Q: The target is a toprim domain-containing protein from Thomasclavelia ramosa: KGCDYSVGWRWHPTDADGKQYLDPEMPVVCFESYIDMMSYMSLKEEFGERFNDGCTYIATGSATKYKAVLEFAKENPNINNYEIAFDNDDAGNRFSQKLIDQLKEMGNDATRIVSEEKDWNDDLKKFKGIT

The starting minibinder is: MSEYREAIRKAKELADELGLDAFRRQAEAIEEKVDELEKLIEDGDKEEAEELLKRLDIEIKILTQMYAQLKKEKKNRQ

The predicted pose of the binder on its target:
């Protein structure tokens, strides 16, 4: 379900029949906004990867709403690999660390993935030469 | 079926405006399924058409929700 602020917005990979699934072997990649999430996924396509690659994507709405990722982790204890891709600014970096610490406290693997610019949409725009 | 294609058209337009190739490809994948549905109807494959339509209705609702959220975020970023 899309726009539930308490659990964030979740994008799920789909199989050949179009059915959504969760792959415990693939990371959950977490963003502050839907535009940043879609920008990151678009960058994957630019580098020859398919965005429908088995990863689950979550946009929380803001760095302070990082607890939406913790709710996902509680609901899905068999999913253990998280990549935190919040904005490259003070708030994004600080709340990424809080989220990583709490995910690790729950027994998960969690790492920081940071954009070159302030956010992934800026990275995409720079890559494509648009403003 | 015309409402499905309109939703897809709007999604493609927004994807192009925002440069979001992944969003555009999601709309294109749904469009391919709409094309497949039309062929199944023409061929008289009633059961397959009904199953595909159920999945398409879900996918179109998701696409429409994505469209609305992206449009809201675009407005807020101005």
């Amino acid at each position: 379900k899309g726009c539930d602020y308490s659990v964030g917005w979740r994008w799920h990979p789909t199989d050949a029949d179009g059915k959504q699934y969760l792959d415990p072997e693939m990371p959950v990649v977490c963003f502050e906004s839907y535009i940043d999430m879609m920008s990151y996924m678009s960058l994957k396509e630019e580098f020859g990867e398919r965005f429908n690659d088995g990863c689950t994507y979550i946009a929380t709405g803001s760095a302070t709403k990082y607890k939406a990722v913790l709710e996902f982790a509680k609901e899905n204890p068999n999913i253990n690999n998280y990549e935190i891709a919040f904005d490259n600014d003070d708030a994004g970096n600080r709340f990424s660390q809080k989220l990583i610490d709490q995910l690790k406290e729950m027994g998960n693997d969690a790492t920081r993935i940071v954009s070159e610019e302030k956010d992934w949409n800026d990275d995409l725009k720079k890559f494509k030469g648009i403003t | 079926m015309s409402e499905y294609r309109e939703a897809i058209r709007k999604a493609k337009e927004l994807a192009d405006e925002l440069g979001l190739d992944a969003f555009r490809r999601q709309a294109e994948a749904i469009e391919e399924k709409v094309d497949e549905l039309e062929k199944l109807i023409e061929d008289g494959d009633k059961e397959e058409a009904e199953e595909l339509l159920k999945r398409l209705d879900i996918e179109i609702k998701i696409l429409t929700q994505m469209y609305a959220q992206l449009k809201k975020e675009k407005k807020n970023r101005q």

A: Every structure here is modeled, so each effect on binding is a prediction, not a measurement.

Q: What do E73→K and R77→P do in binder helix 3? E73 hydrogen-bonds to the backbone of target Y34 and I35, and R77 forms salt bridges with target D36 and D119.

A: They are expected to reduce affinity sharply, and no reliable pose emerges. Lysine cannot accept those hydrogen bonds, while proline removes the charge and may disrupt the helix.

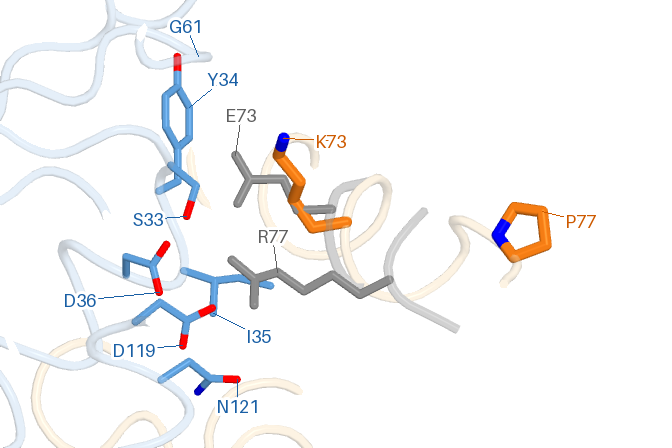
Binder R77→P and E73→K, laid onto the earlier pose near target Y34, I35, D36 and D119, with old side chains gray, new ones orange and target residues blue. Each close-up shows one of several predicted models, with close polar atoms joined by dashes; a bond that most other predictions lack is treated as absent in the text.

Q: What about Q26→M and K33→R in binder helix 2? Q26 hydrogen-bonds to target W11, and K33 grazes target G18.

A: This mutant is expected to enhance affinity and becomes the running best. M26 nestles against target W11, M38, M41 and F51, and R33 rests on target G18. Flexible, nonpolar methionine probably suits that hydrophobic patch, though neither substitution is tested alone.

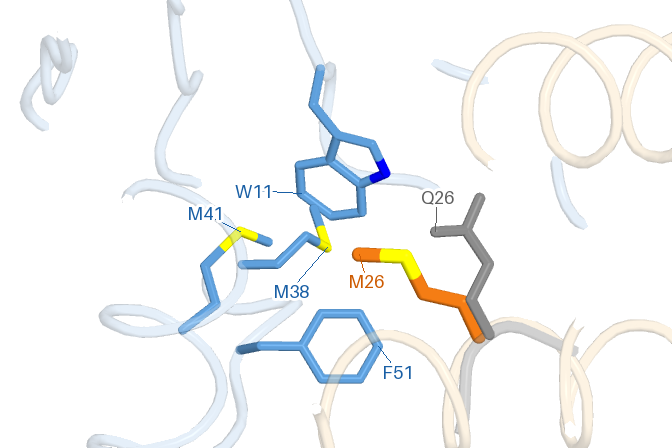
Binder Q26→M with target W11, M38, M41 and F51.

Q: Binder A22 sits against target M41, S42 and F51, while binder E59 brushes target G18. How do A22→F and E59→R fare?

A: A large drop in affinity is expected. F22 additionally reaches target W11 and M38, but binder M26 loses target M38 and M41, suggesting that the ring crowds its neighbor. R59 remains peripheral.

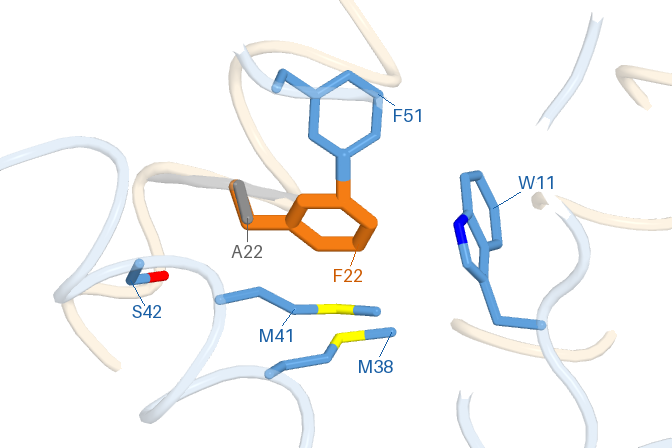
Binder A22→F with target W11, M38, M41, S42 and F51.

Q: And R55→M with L70→F? Binder R55 hydrogen-bonds to the backbone of target D17, and binder L70 lies on target Y34, I35 and M38.

A: The pair is expected to reduce affinity greatly. The binder's placement becomes uncertain, perhaps because phenylalanine is too bulky against that target helix or methionine gives up a polar contact.

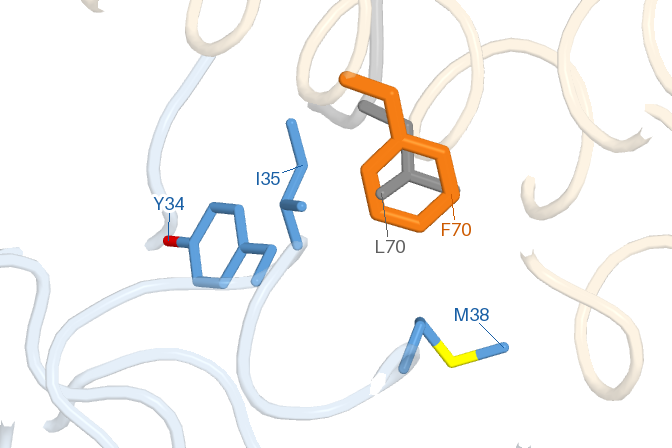
Binder L70→F with target Y34, I35 and M38.

Q: In a binder loop, L20 touches target M38 and S39, near where A22 meets target S42. What follows from L20→Y and A22→K?

A: Expected affinity falls steeply, with no dependable pose. Both side chains grow, so crowding is plausible.

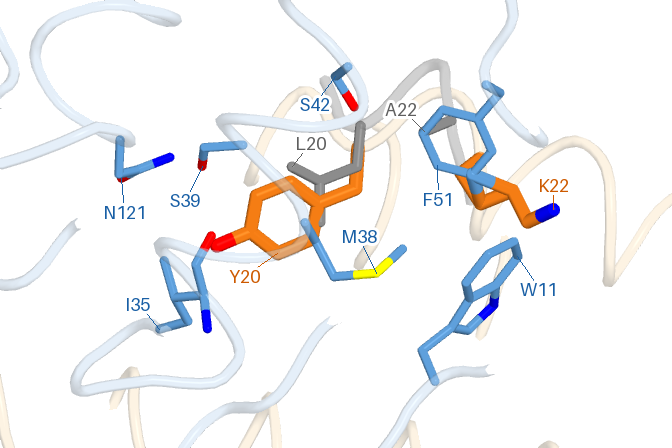
Binder L20→Y and A22→K with target M38, S39, S42 and F51.

Q: How about R55→K and Q69→D? Binder R55 contacts target D17, while binder Q69 hydrogen-bonds to target Y5 and leans on target Y34.

A: Together they are expected to reduce affinity markedly. K55 finds no steady partner, D69 keeps only target Y34, and hydrophobic packing thins elsewhere. A carboxylate may sit poorly beside that aromatic ring.

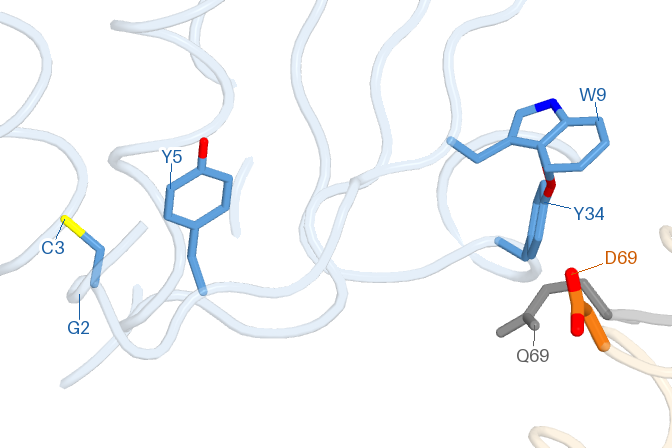
Binder Q69→D with target Y5, W9 and Y34.

Q: Consider M26→F, R33→L, Q65→D and R77→Q. Binder M26 fills the patch around target W11, R33 touches target G18, Q65 has no steady partner, and R77 pairs with target D36 and D119.

A: Much lower affinity is expected. F26 retains only target F51, L33 loses contact, D65 skims target W9, and Q77 forms no salt bridges. Lost packing and lost charge pairing could both matter.

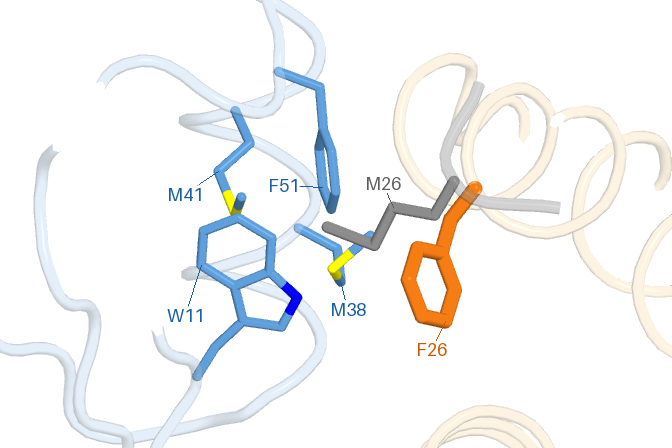
Binder M26→F with target W11, M38, M41 and F51.

Q: What of R33→Q and E73→D? Binder R33 rests on target G18, and binder E73 lies along target S33, Y34 and I35.

A: These are expected to reduce affinity severely. Q33 loses contact, while D73 keeps the backbone hydrogen bonds but no longer packs against target S33 or Y34. Glutamate's length may matter alongside its charge.

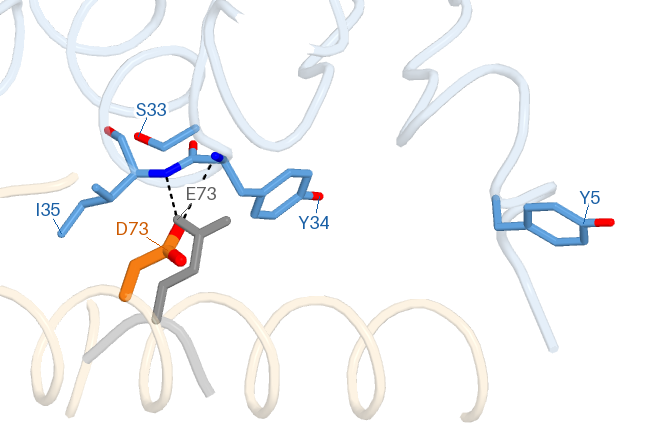
Binder E73→D with target S33, Y34 and I35.

Q: Binder Q69 contacts target Y5 and Y34, and binder R77 bridges target D36 and D119. What happens with Q69→K and R77→E?

A: Affinity is expected to fall a long way. K69 loses the hydrogen bond to target Y5, and E77 forfeits the salt bridges. The target's aspartates probably repel the new negative charge.

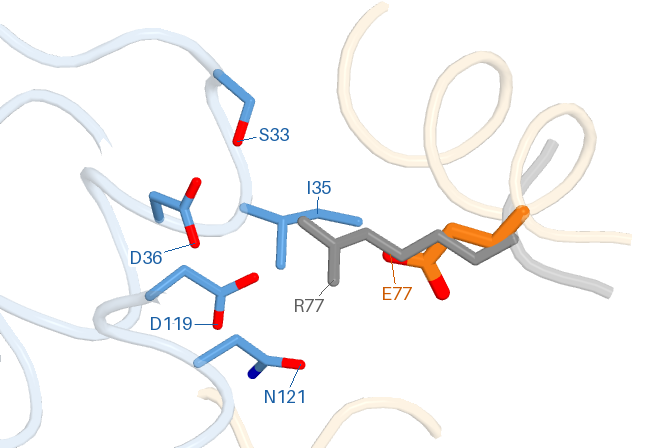
Binder R77→E with target I35, D36 and D119.

Q: Suppose the binder takes L20→E, M26→A, R33→Y and E73→D. The old residues touch target M38, W11, G18 and Y34, respectively.

A: That is expected to reduce affinity drastically, leaving no trustworthy pose. Charging position 20 and trimming position 26 plausibly strip away hydrophobic packing, though the other substitutions may contribute.

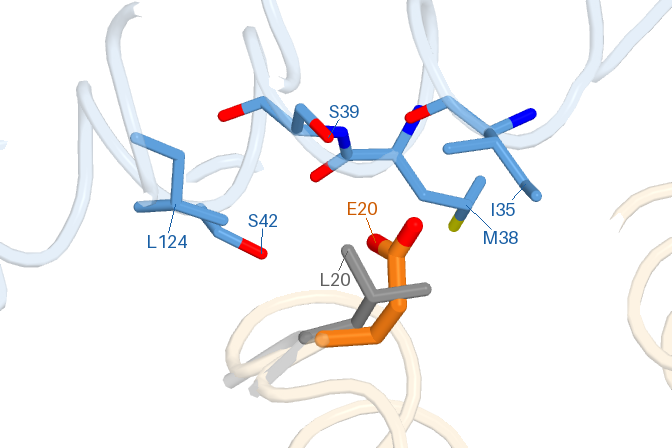
Binder L20→E, laid onto the earlier pose near target M38 and S39.

Q: What about G19→N and R55→H? Binder G19 grazes target L124 and K128, and binder R55 hydrogen-bonds to the backbone of target D17.

A: Affinity is expected to rise, making this the running best. N19 meets target I130, H55 lies along target D17, G18 and K19, and binder R33 also reaches target D17. Broader contact with these loops may outweigh the lost hydrogen bond.

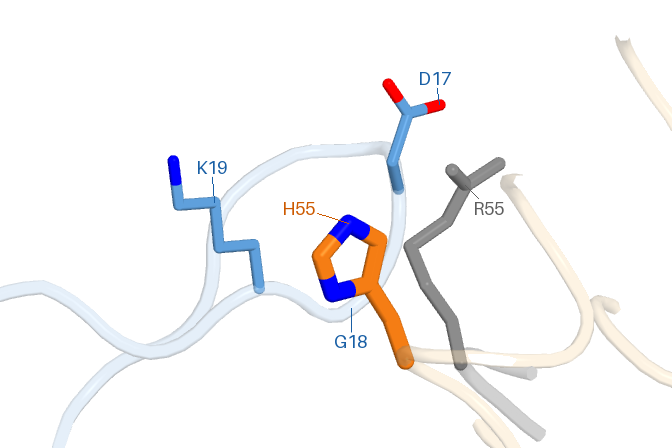
Binder R55→H with target D17, G18 and K19.

Q: Binder E36 has no steady partner, and binder E59 rests on target G18. How do E36→K and E59→N compare?

A: Expected affinity is essentially unchanged, so neither is kept. K36 forms a salt bridge with target D17, and N59 hydrogen-bonds to the backbone of target G18. Water may compete with these polar contacts, limiting their value.

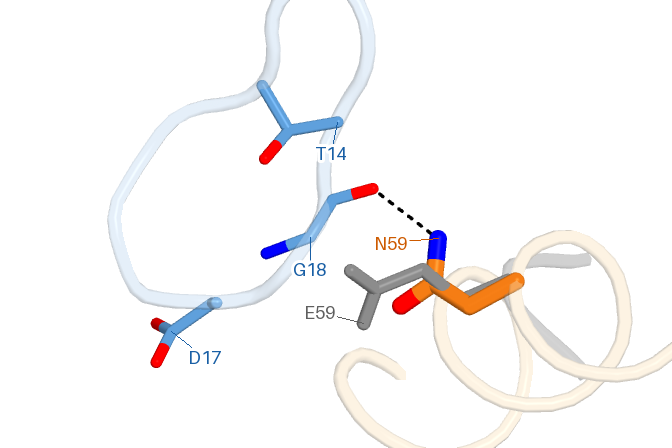
Binder E59→N with target T14, D17 and G18.

Q: And E36→K with Q65→E, M66→L and Q69→G? Binder E36 is unpaired, Q65 now contacts target V7 and G8, M66 touches target W11, Y34 and M38, and Q69 leans on target Y34.

A: The combination is expected to enhance affinity and becomes the running best. K36 pairs with target D17, E65 hydrogen-bonds to target W9, L66 packs against target W9, Y34 and M38, and G69 only skims target Y34. Binder I62 also meets target W9, so enclosing that ring may help, although no single substitution can take the credit.

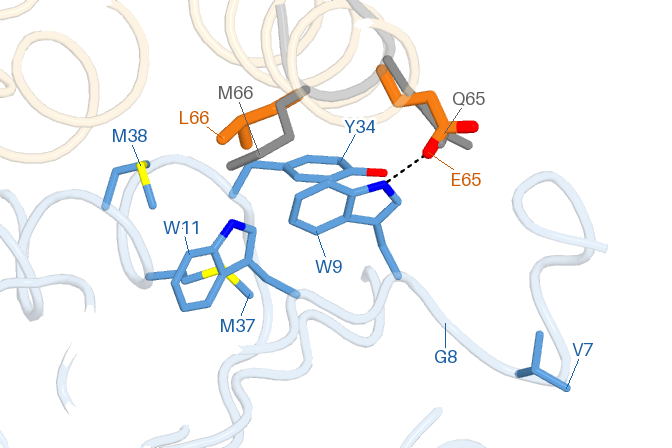
Binder M66→L and Q65→E with target W9, W11, Y34 and M38.

Q: What do E65→Q and L70→V do? Binder E65 hydrogen-bonds to target W9, and binder L70 covers target Y34, I35 and M38.

A: They are expected to leave affinity about level, and the running best stands. Q65 keeps the hydrogen bond, suggesting that charge is unnecessary there. V70 touches only target I35, a loss that seems tolerated.

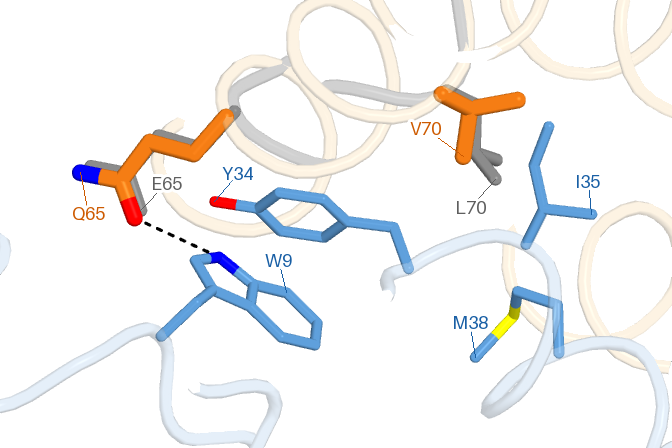
Binder L70→V and E65→Q with target W9, Y34, I35 and M38.

Q: How about L20→V and K74→L? Binder L20 touches target M38 and S39, while binder K74 brushes target I35.

A: Little change in affinity is expected, so neither carries forward. V20 holds on to target M38, and L74 has no steady partner. A smaller aliphatic residue apparently suffices at position 20.

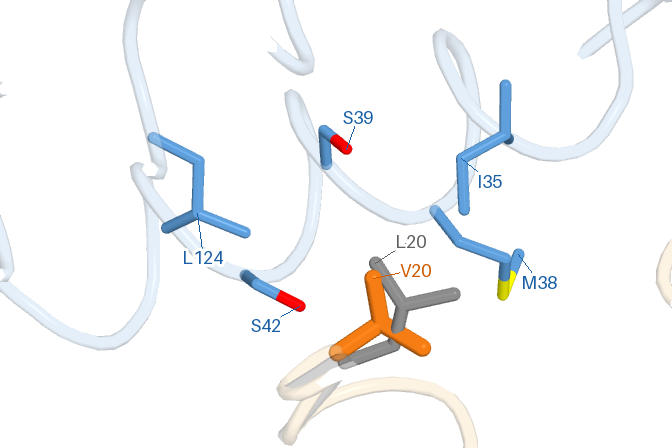
Binder L20→V with target M38 and S39.

Q: Binder N19 rests on target I130, and binder A22 on target M41, S42 and F51. What comes of N19→I and A22→K?

A: This mutant is expected to reduce affinity. Yet I19 adds target K128, and K22 gains a salt bridge with target E45 and a hydrogen bond to the backbone of target F51. The contacts do not explain the decline.

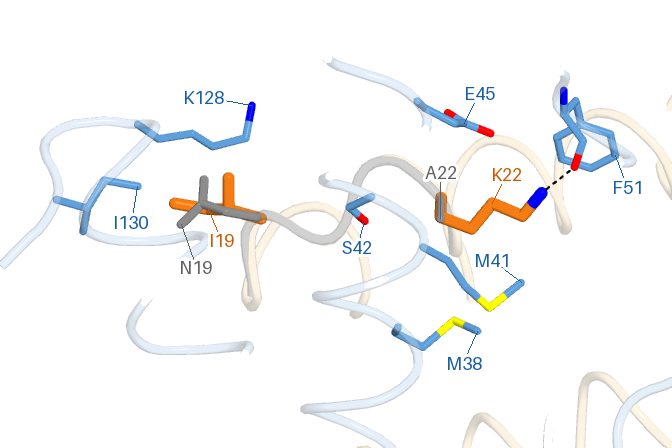
Binder A22→K and N19→I with target E45, F51, K128 and I130.

Q: Consider N19→D, I62→V, L70→K and K72→E. Binder N19 touches target I130, I62 touches target W9, L70 covers target Y34, I35 and M38, and K72 has no steady partner.

A: A heavy loss of affinity is expected. The pose shifts: D19 pairs with target K128 and V62 adds target Y34, but K70 and E72 make no steady contact, and binder R33 leaves the target loop. Putting a charge at hydrophobic position 70 is a likely contributor.

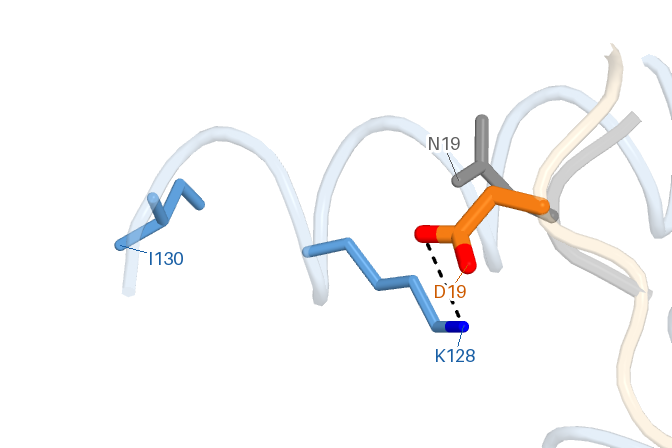
Binder N19→D with target K128 and I130.

Q: What about D21→L and E59→Y? Binder D21 pairs with target K128, though it lies near the like-charged target E46, and binder E59 rests on target G18.

A: They are expected to reduce affinity substantially, and the model settles on no convincing pose. Losing the salt bridge or adding a bulky ring could be responsible.

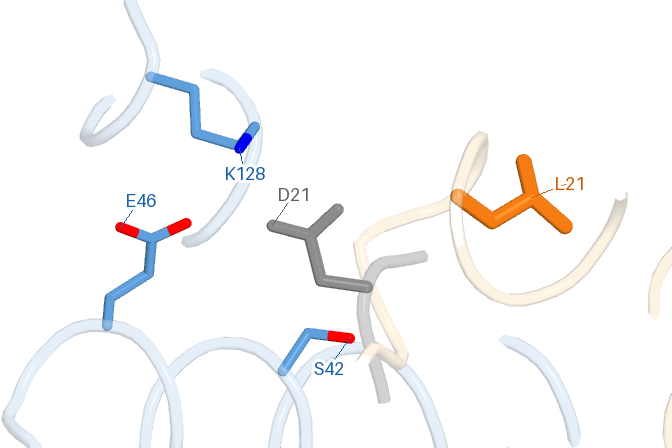
Binder D21→L, laid onto the earlier pose near target S42, E46 and K128.

Q: And H55→F with E59→Y? Binder H55 lies on target G18 and K19, and binder E59 on target G18.

A: Far weaker binding is expected. The binder shifts, bringing F55 to target N121, K125 and I130, and Y59 to target I35, M38 and N121. These rings may favor a different surface at the expense of the original fit.

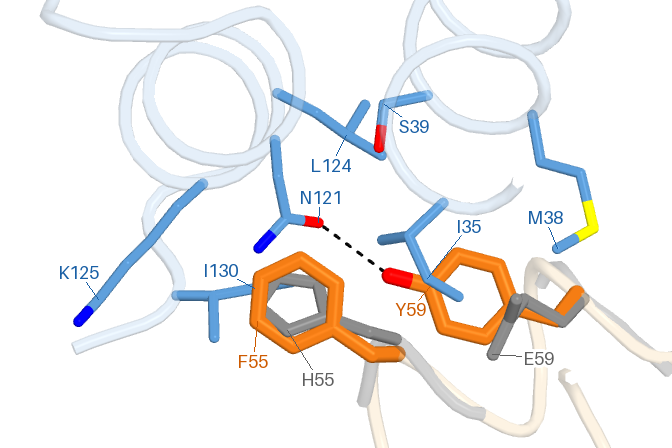
Binder H55→F and E59→Y near target I35, M38, N121 and I130, with the old binder laid onto the new pose.

Q: Which design is best overall?

A: The one carrying G19→N, Q26→M, K33→R, E36→K, R55→H, Q65→E, M66→L and Q69→G, which is expected to enhance affinity greatly over the start: MSEYREAIRKAKELADELNLDAFRRMAEAIEERVDKLEKLIEDGDKEEAEELLKHLDIEIKILTELYAGLKKEKKNRQ

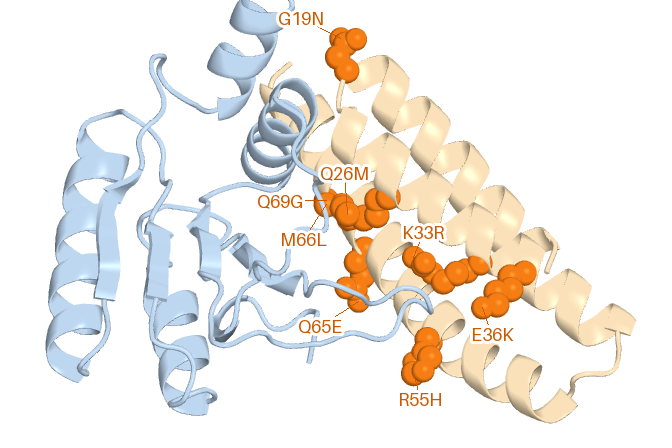
The final complex, with the target pale blue, the binder pale orange and side chains that differ from the start as orange spheres.

Q: What does this target want from a binder?

A: The predictions favor moderately sized nonpolar side chains against target W9, W11, Y34, I35, M38 and F51: methionine at binder position 26, leucine at 66, leucine or valine at 20 and 70, and a small alanine at 22.

Around that core, they favor binder E73 at the backbone of target Y34 and I35, binder R77 by target D36 and D119, and binder D21 by target K128. Glutamate or glutamine at binder 65 suits target W9, while binder R33 and H55 suit the loop around target D17.

They disfavor aromatic rings at binder 20, 22, 26, 59 and 70, charge at 20 or 70, and shortening or reversing the charged residues at 73 and 77. Because substitutions come in groups, these preferences are inferences, and an extra salt bridge does not guarantee higher predicted affinity.